# Designing a minibinder against toxin CcdB

The target is toxin CcdB from Burkholderiales.

Target sequence: MAQFDVYTNPMADQRARIPYWLDLQSDHIAQLGSRVIIPLRTLSSMGPRIDGLQPLVTVGQQELCADVPSVASFPARLLKTPHSSIATQRHDLIAALDYLLSGF

Starting minibinder: MPETLSDEEFGARFRRYLEAGDYRAAAELLAQARTPEQVRAAVREIRAFHERRFGPDGDWYTFALAFILYAMQAGNRNVLRVARRELRQ

This is the structural model for those sequences.
Amino acid sequence: MAQFDVYTNPMADQRARIPYWLDLQSDHIAQLGSRVIIPLRTLSSMGPRIDGLQPLVTVGQQELCADVPSVASFPARLLKTPHSSIATQRHDLIAALDYLLSGF
Amino acid sequence: MPETLSDEEFGARFRRYLEAGDYRAAAELLAQARTPEQVRAAVREIRAFHERRFGPDGDWYTFALAFILYAMQAGNRNVLRVARRELRQ
């Protein structure tokens, strides 16, 4: 597992609205037992989106909202084989974290 | 009974865990922080450690968030609010 890996949401009852979890855990931290997770939400399940704070990302051919304000810690055991990686989209995600932490 | 640490003792112990690479022990200590200064000291130690170990150009925010969110999940719900001033610097 690596930073910007995308996992199928392990909570099956949420998958229609939140198909994936994005792992933002720093690659410098091994063996903490938890991961820093951002839900990737369908646009149809969103109210108004906050530009910069809730960037759009693409997983496969699906456009999703990275709901950065909902960032939380989850046990690493919940994460199985990664579905994909969106490391190529990291700039908007890191900018959104910076925006969240600087004063939102 | 959890040991009550002064703000300085807390910061020094937190730094010692980081230097040893014992990130779980550091995160668990942050979860036990009792004062705002203990939280702020931990965040300063995280930033300084990250810069020394991984360089000044690293993504220290996601490194710091790992500890902060662990501590919040473990019951110290105010850690992010207190930490924000230090994160912005």

Every structure and binding change here is a computer prediction, not a measurement.

## 1. Positions 73 and 88

The binder gets Q to L at position 73 and R to M at position 88. This variant's predicted bond with the target is far weaker than in the template, the best design so far and for now the starting one.

Binder Q73 only grazes target S73 and P75, while R88 rests against target S102 and hydrogen bonds to its backbone. Methionine cannot make that bond, which may matter, but the variant has no reliable pose to check.

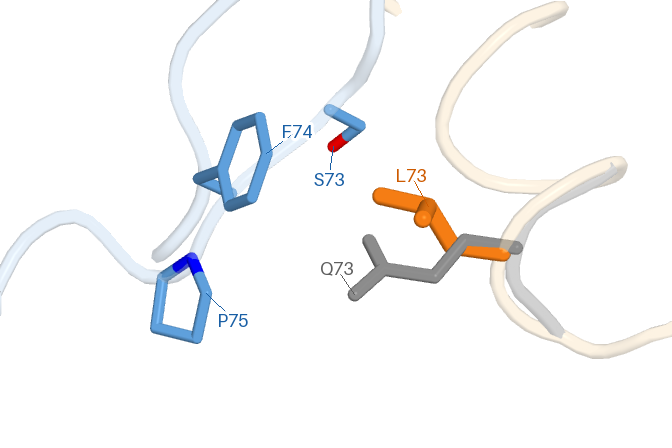
Q to L at position 73, overlaid on the earlier pose near target S73, F74 and P75, with the old side chain gray, the new one orange and target residues blue. Only one of the repeated predictions is pictured each time, with dashes for its possible hydrogen bonds; only those that persist from model to model count as bonds in the text.

## 2. Positions 24 and 27

With R to K at position 24 and A to I at position 27, the predicted binding verdict is that it worsens.

Both sit in binder helix 2, where R24 brushes target Q31, L32 and G33, and A27 brushes L32. Lysine keeps the positive charge and isoleucine adds bulk. The new pose is uncertain, and those faint contacts do not explain the loss.

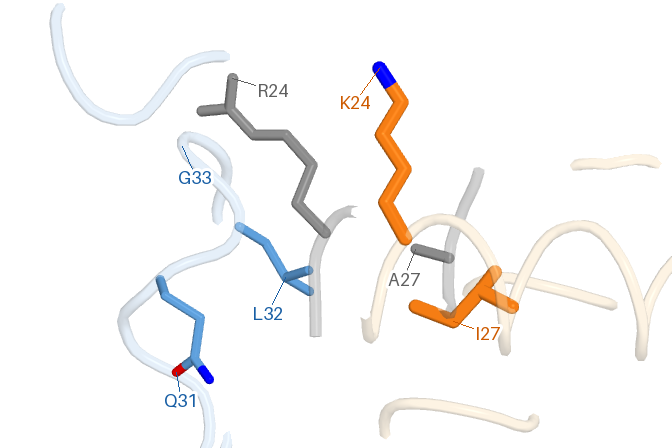
R to K at position 24 and A to I at position 27, beside target Q31, L32 and G33.

## 3. Positions 59 and 66

After D to Y at position 59 and A to D at position 66, modelled binding moves sharply downward.

The binder's loop residue D59 hydrogen bonds to target Q3. A66, in helix 4, lightly touches target Q25, I29, L32 and V36. A charge among those mostly greasy neighbors could be costly, though the variant cannot be placed reliably and either mutation may be responsible.

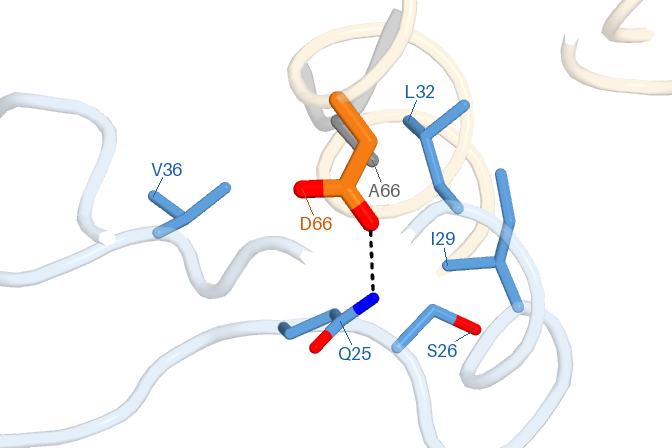
A to D at position 66, among target Q25, S26, I29, L32 and V36.

## 4. Position 69

Within the binder, L to R at position 69 greatly decreases predicted affinity.

Binder L69 nestles against target V36, V71 and A72, a hydrophobic patch. With arginine, no dependable pose emerges. The likely reason is that a long, charged side chain gives up water here and gets little in return.

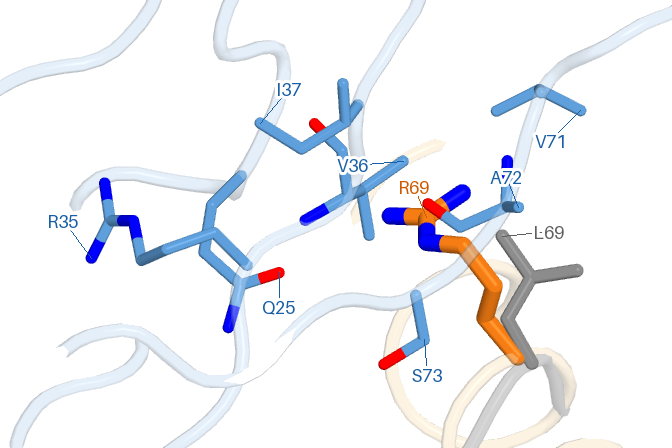
L to R at position 69, overlaid on the earlier pose near target V36, V71 and A72.

## 5. Positions 59 and 66

In the variant with D to E at position 59 and A to Q at position 66, the computed bond is much weaker than in the template.

Glutamate keeps the charge of binder D59 but lengthens the side chain that meets target Q3. Glutamine is neutral, yet much larger than A66. The pose is again unresolved, but both replacements at 66 fit the idea of a tight spot that disfavors larger polar groups.

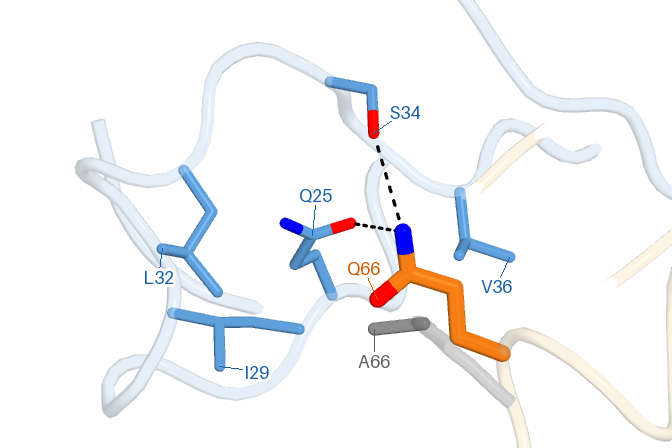
A to Q at position 66, among target Q25, I29, L32, S34 and V36.

## 6. Positions 59 and 80

For D to P at position 59 with L to Q at position 80, the model's verdict is much worse binding.

Proline cannot reproduce the hydrogen bond from binder D59 to target Q3, and it restricts the loop. L80, in helix 5, only skims target L101, so it may matter more to the binder's own fold. Without a trustworthy pose, the cause stays open.

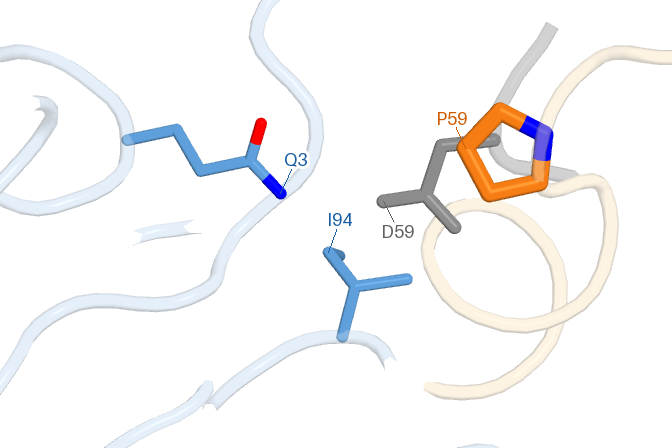
D to P at position 59, near target Q3 and I94.

## 7. Position 24

Per the model, binding after R to E at position 24 moves upward, and this variant becomes the template.

Where binder R24 only brushed target Q31, L32 and G33, E24 settles against L32. Glutamate's short carbon stem may fit this edge better than the longer, positive arginine or lysine. No salt bridge appears to explain why reversing the charge helps.

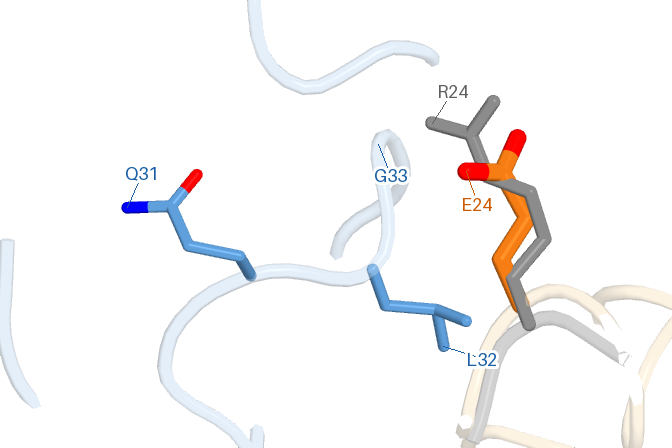
R to E at position 24, beside target Q31, L32 and G33.

## 8. Position 63

Changing F to D at position 63 is predicted to cut the binder's affinity steeply.

Binder F63, in helix 4, lies against target S26, H28 and I29. Aspartate hydrogen bonds to S26 and H28 and still touches H28 and I29. Elsewhere, binder Y23, D59 and T62 gain contact with target Q31, I94 and L97 respectively, while T62 loses its hydrogen bond to Q3. The new contacts apparently cannot repay trading a broad aromatic surface for a partly buried charge.

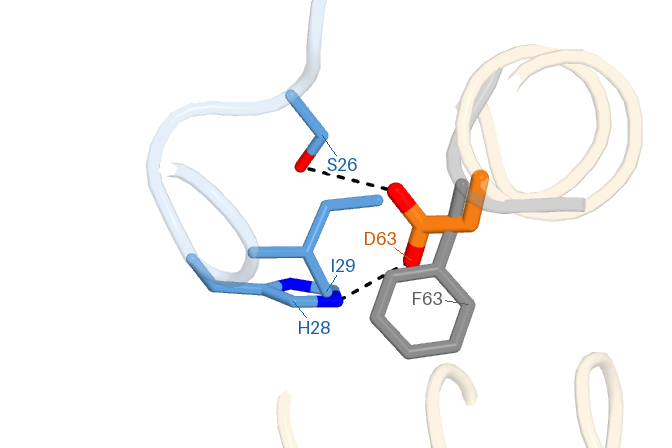
F to D at position 63, against target S26, H28 and I29.

## 9. Positions 65 and 70

With L to M at position 65 and Y to F at position 70, the modelled bond is far weaker than in the template.

Binder M65 touches target L101 just as leucine does. Y70 leans on target L32, but F70 finds no stable contact. That makes position 70 the more visible suspect, although the two mutations are not tested separately.

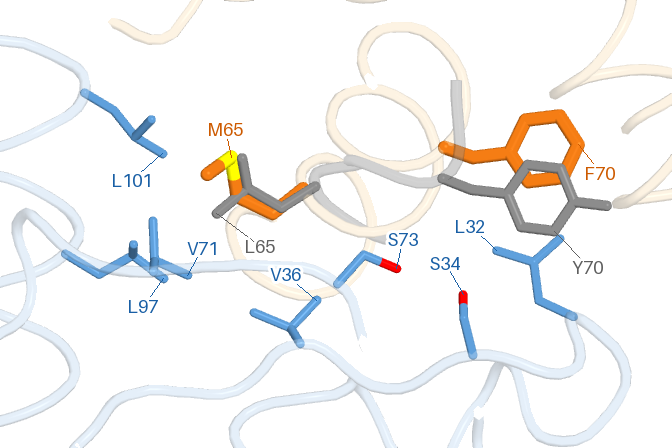
L to M at position 65 and Y to F at position 70, with target L32, S34, V36 and L101 among the neighbors.

## 10. Positions 69 and 88

The predicted verdict on L to K at position 69 plus R to Y at position 88 is a large loss of binding.

No convincing pose is found. Lysine puts a charge where binder L69 meets target V36, V71 and A72, echoing the arginine of step 4. Replacing R88, which rests on target S102, may add to the damage.

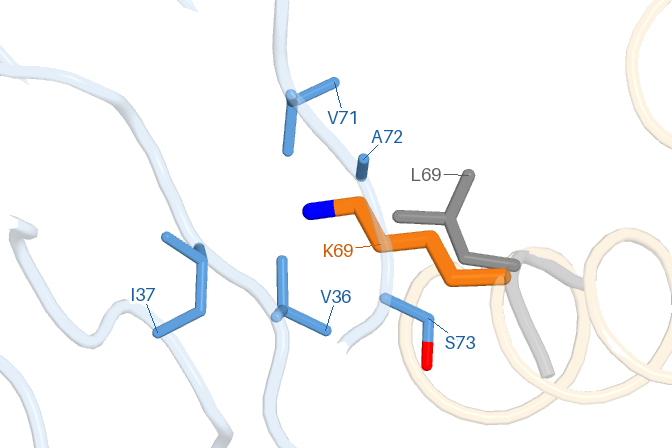
L to K at position 69, overlaid on the earlier pose near target V36, V71 and A72.

## 11. Positions 65 and 84

After L to V at position 65 and R to W at position 84, computed binding moves downward.

Binder residue 65 shifts its contact from target L101 to V36. In helix 5, R84 only grazes target L100 and L101 in this template, whereas W84 presses against L101 and F104. That extra hydrophobic contact brings no net gain, perhaps because the shorter valine no longer reaches L101.

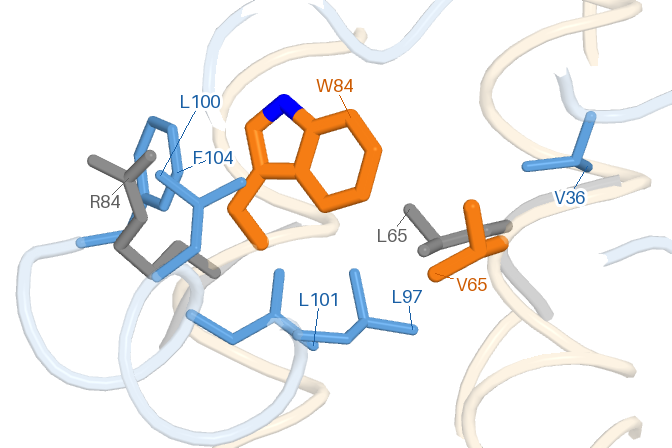
L to V at position 65 and R to W at position 84, near target V36, L100, L101 and F104.

## 12. Positions 58 and 62

Together, G to P at position 58 and T to V at position 62 increase the binder's predicted affinity. Both join E24 in the template.

Binder T62 hydrogen bonds to target Q3. Valine, similar in shape but nonpolar, gives up that bond and sits against target S26. Neither glycine nor proline at 58 holds a contact with the target, though proline may stiffen the loop before helix 4. Either mutation could supply the gain.

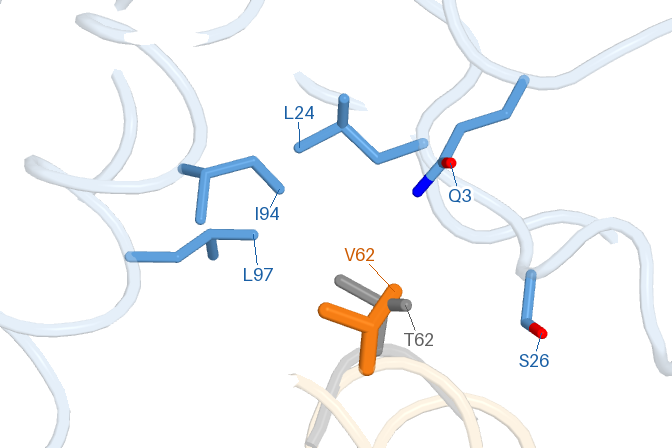
T to V at position 62, with target Q3, L24, S26, I94 and L97.

## 13. Positions 59 and 87

In the variant with D to N at position 59 and L to A at position 87, the expected bond is much weaker than in the template.

Here binder D59 only skims target I94, and L87 only skims L101. Such light contacts do not account for the drop, and the new pose is unreliable. Removing a loop charge or a bulky helix 5 side chain might unsettle the binder itself.

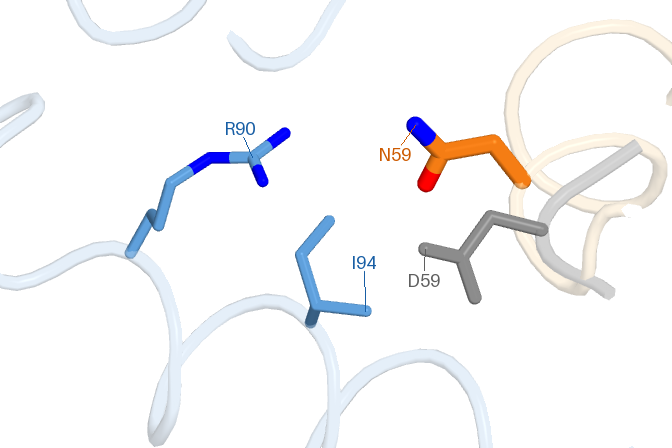
D to N at position 59, near target R90 and I94.

## 14. Positions 70 and 72

For Y to I at position 70 with M to F at position 72, the computed verdict is improved binding. The template takes both.

Binder I70 keeps tyrosine's contact with target L32 and adds S34, while residue 72 has no lasting target contact before or after. Binder E24 now hydrogen bonds to the backbone of target G33, and binder Q73 rests on target S73 and bonds to its backbone. Binder L69 loses touch with target V71. The compact isoleucine may let the helix seat differently, though F72 could contribute from within the binder.

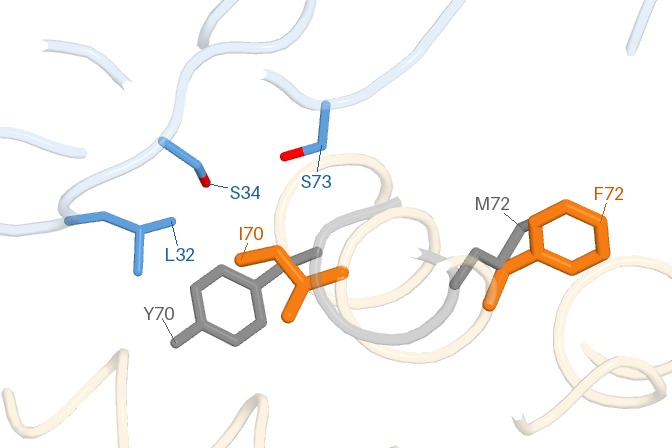
Y to I at position 70 and M to F at position 72, near target L32, S34 and S73.

## 15. Positions 63 and 73

Per the model, F to D at position 63 with Q to N at position 73 sends binding far downward.

Binder D63 hydrogen bonds to target S26 and touches H28 and I29, but lacks phenylalanine's ring. The shorter N73 keeps the bond to the backbone of target S73 while losing the snug fit against it. Step 8 suggests that the aspartate alone could explain much of this.

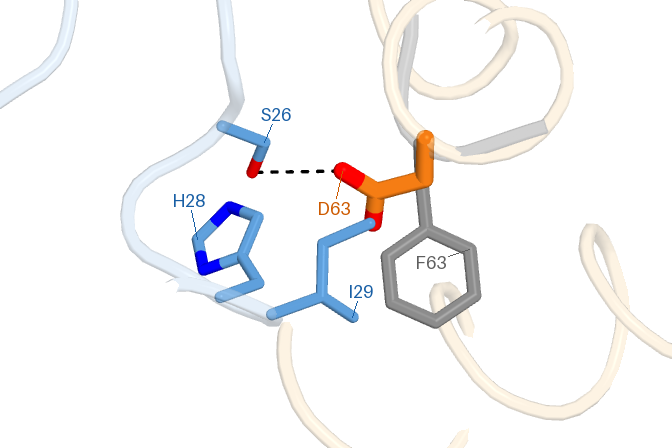
F to D at position 63, against target S26, H28 and I29.

## 16. Positions 68 and 70

The combination of I to V at position 68 and I to Y at position 70 greatly lowers the binder's modelled affinity.

Binder residue 68 has no persistent target contact in either form. I70 fits against target L32 and S34, whereas the restored tyrosine just grazes S34 and S73. This points toward isoleucine at 70, although trimming residue 68 may also disturb the fold.

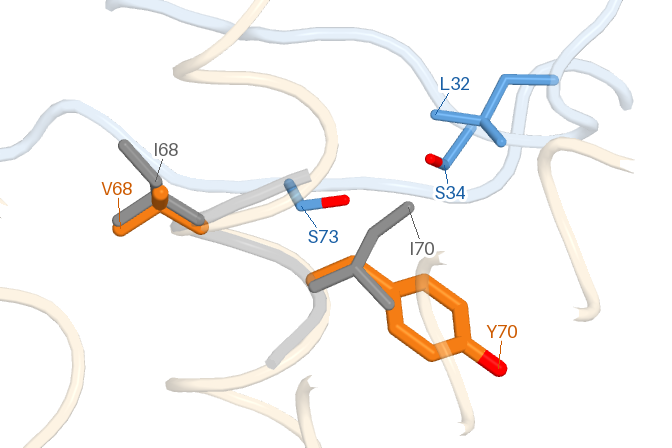
I to V at position 68 and I to Y at position 70, near target L32, S34 and S73.

## 17. Positions 61 and 70

With Y to K at position 61 and I to Y at position 70, the predicted bond is far weaker than in the template.

Binder Y61 lies against target D98 and L101 and hydrogen bonds to D98. Lysine forms a salt bridge with D98 and a hydrogen bond to target S102, but leaves L101. Binder Y70 keeps target L32 and loses S34. Binder V62 gains target L97, while E24 loses its hold on both L32 and G33. The new polar links apparently fail to offset these losses, which cannot be pinned on one mutation.

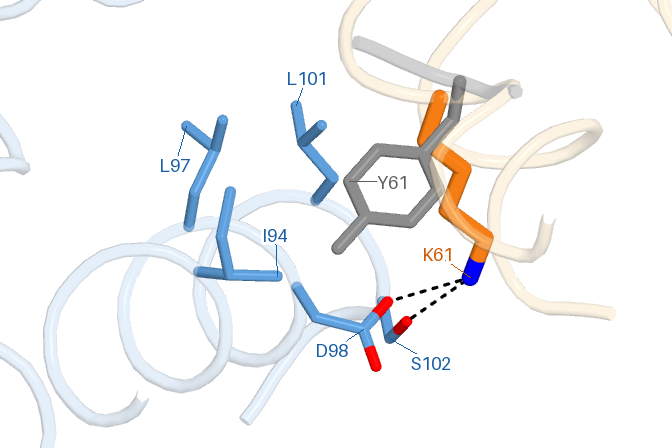
Y to K at position 61, with target I94, L97, D98, L101 and S102.

## What this target wants

The best design comes from step 14 and carries E24, P58, V62, I70 and F72. Its predicted binding is far better than the starting design's, with a confidently modelled interface.

Final sequence: MPETLSDEEFGARFRRYLEAGDYEAAAELLAQARTPEQVRAAVREIRAFHERRFGPDPDWYVFALAFILIAFQAGNRNVLRVARRELRQ

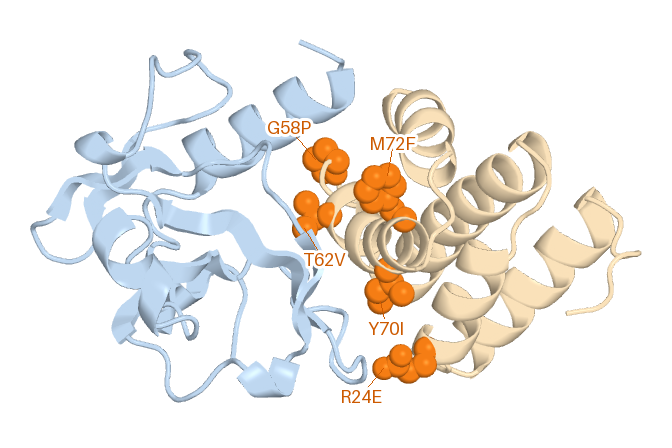
The final complex, with the target pale blue, the binder pale orange and the side chains that differ from the start as orange spheres.

The predictions favor a largely hydrophobic face on binder helix 4. The clearest preferences are leucine at 69, against target V36 and A72, and phenylalanine at 63, against target S26, H28 and I29. Evidence from paired mutations also supports a compact, branched side chain at 70 for target L32 and S34, valine at 62 beside target S26, a small alanine at 66, and tyrosine at 61 spanning target D98 and L101.

Around that face, the model prefers binder E24, which meets target L32 and the G33 backbone. Binder Q73 bonds to the backbone of target S73. Binder Y23, H50 and F54, never varied, cover target I29 and H28, while R84, L87 and R88 gather around target L101, with R88 also reaching S102.

The predictions argue against charges at binder positions 63 and 69, larger polar residues at 66, and a return to an aromatic ring at 70. D59 is worth keeping, though it is only ever changed alongside another residue. In these models, a new hydrogen bond or salt bridge does not rescue a variant that gives up close hydrophobic contact.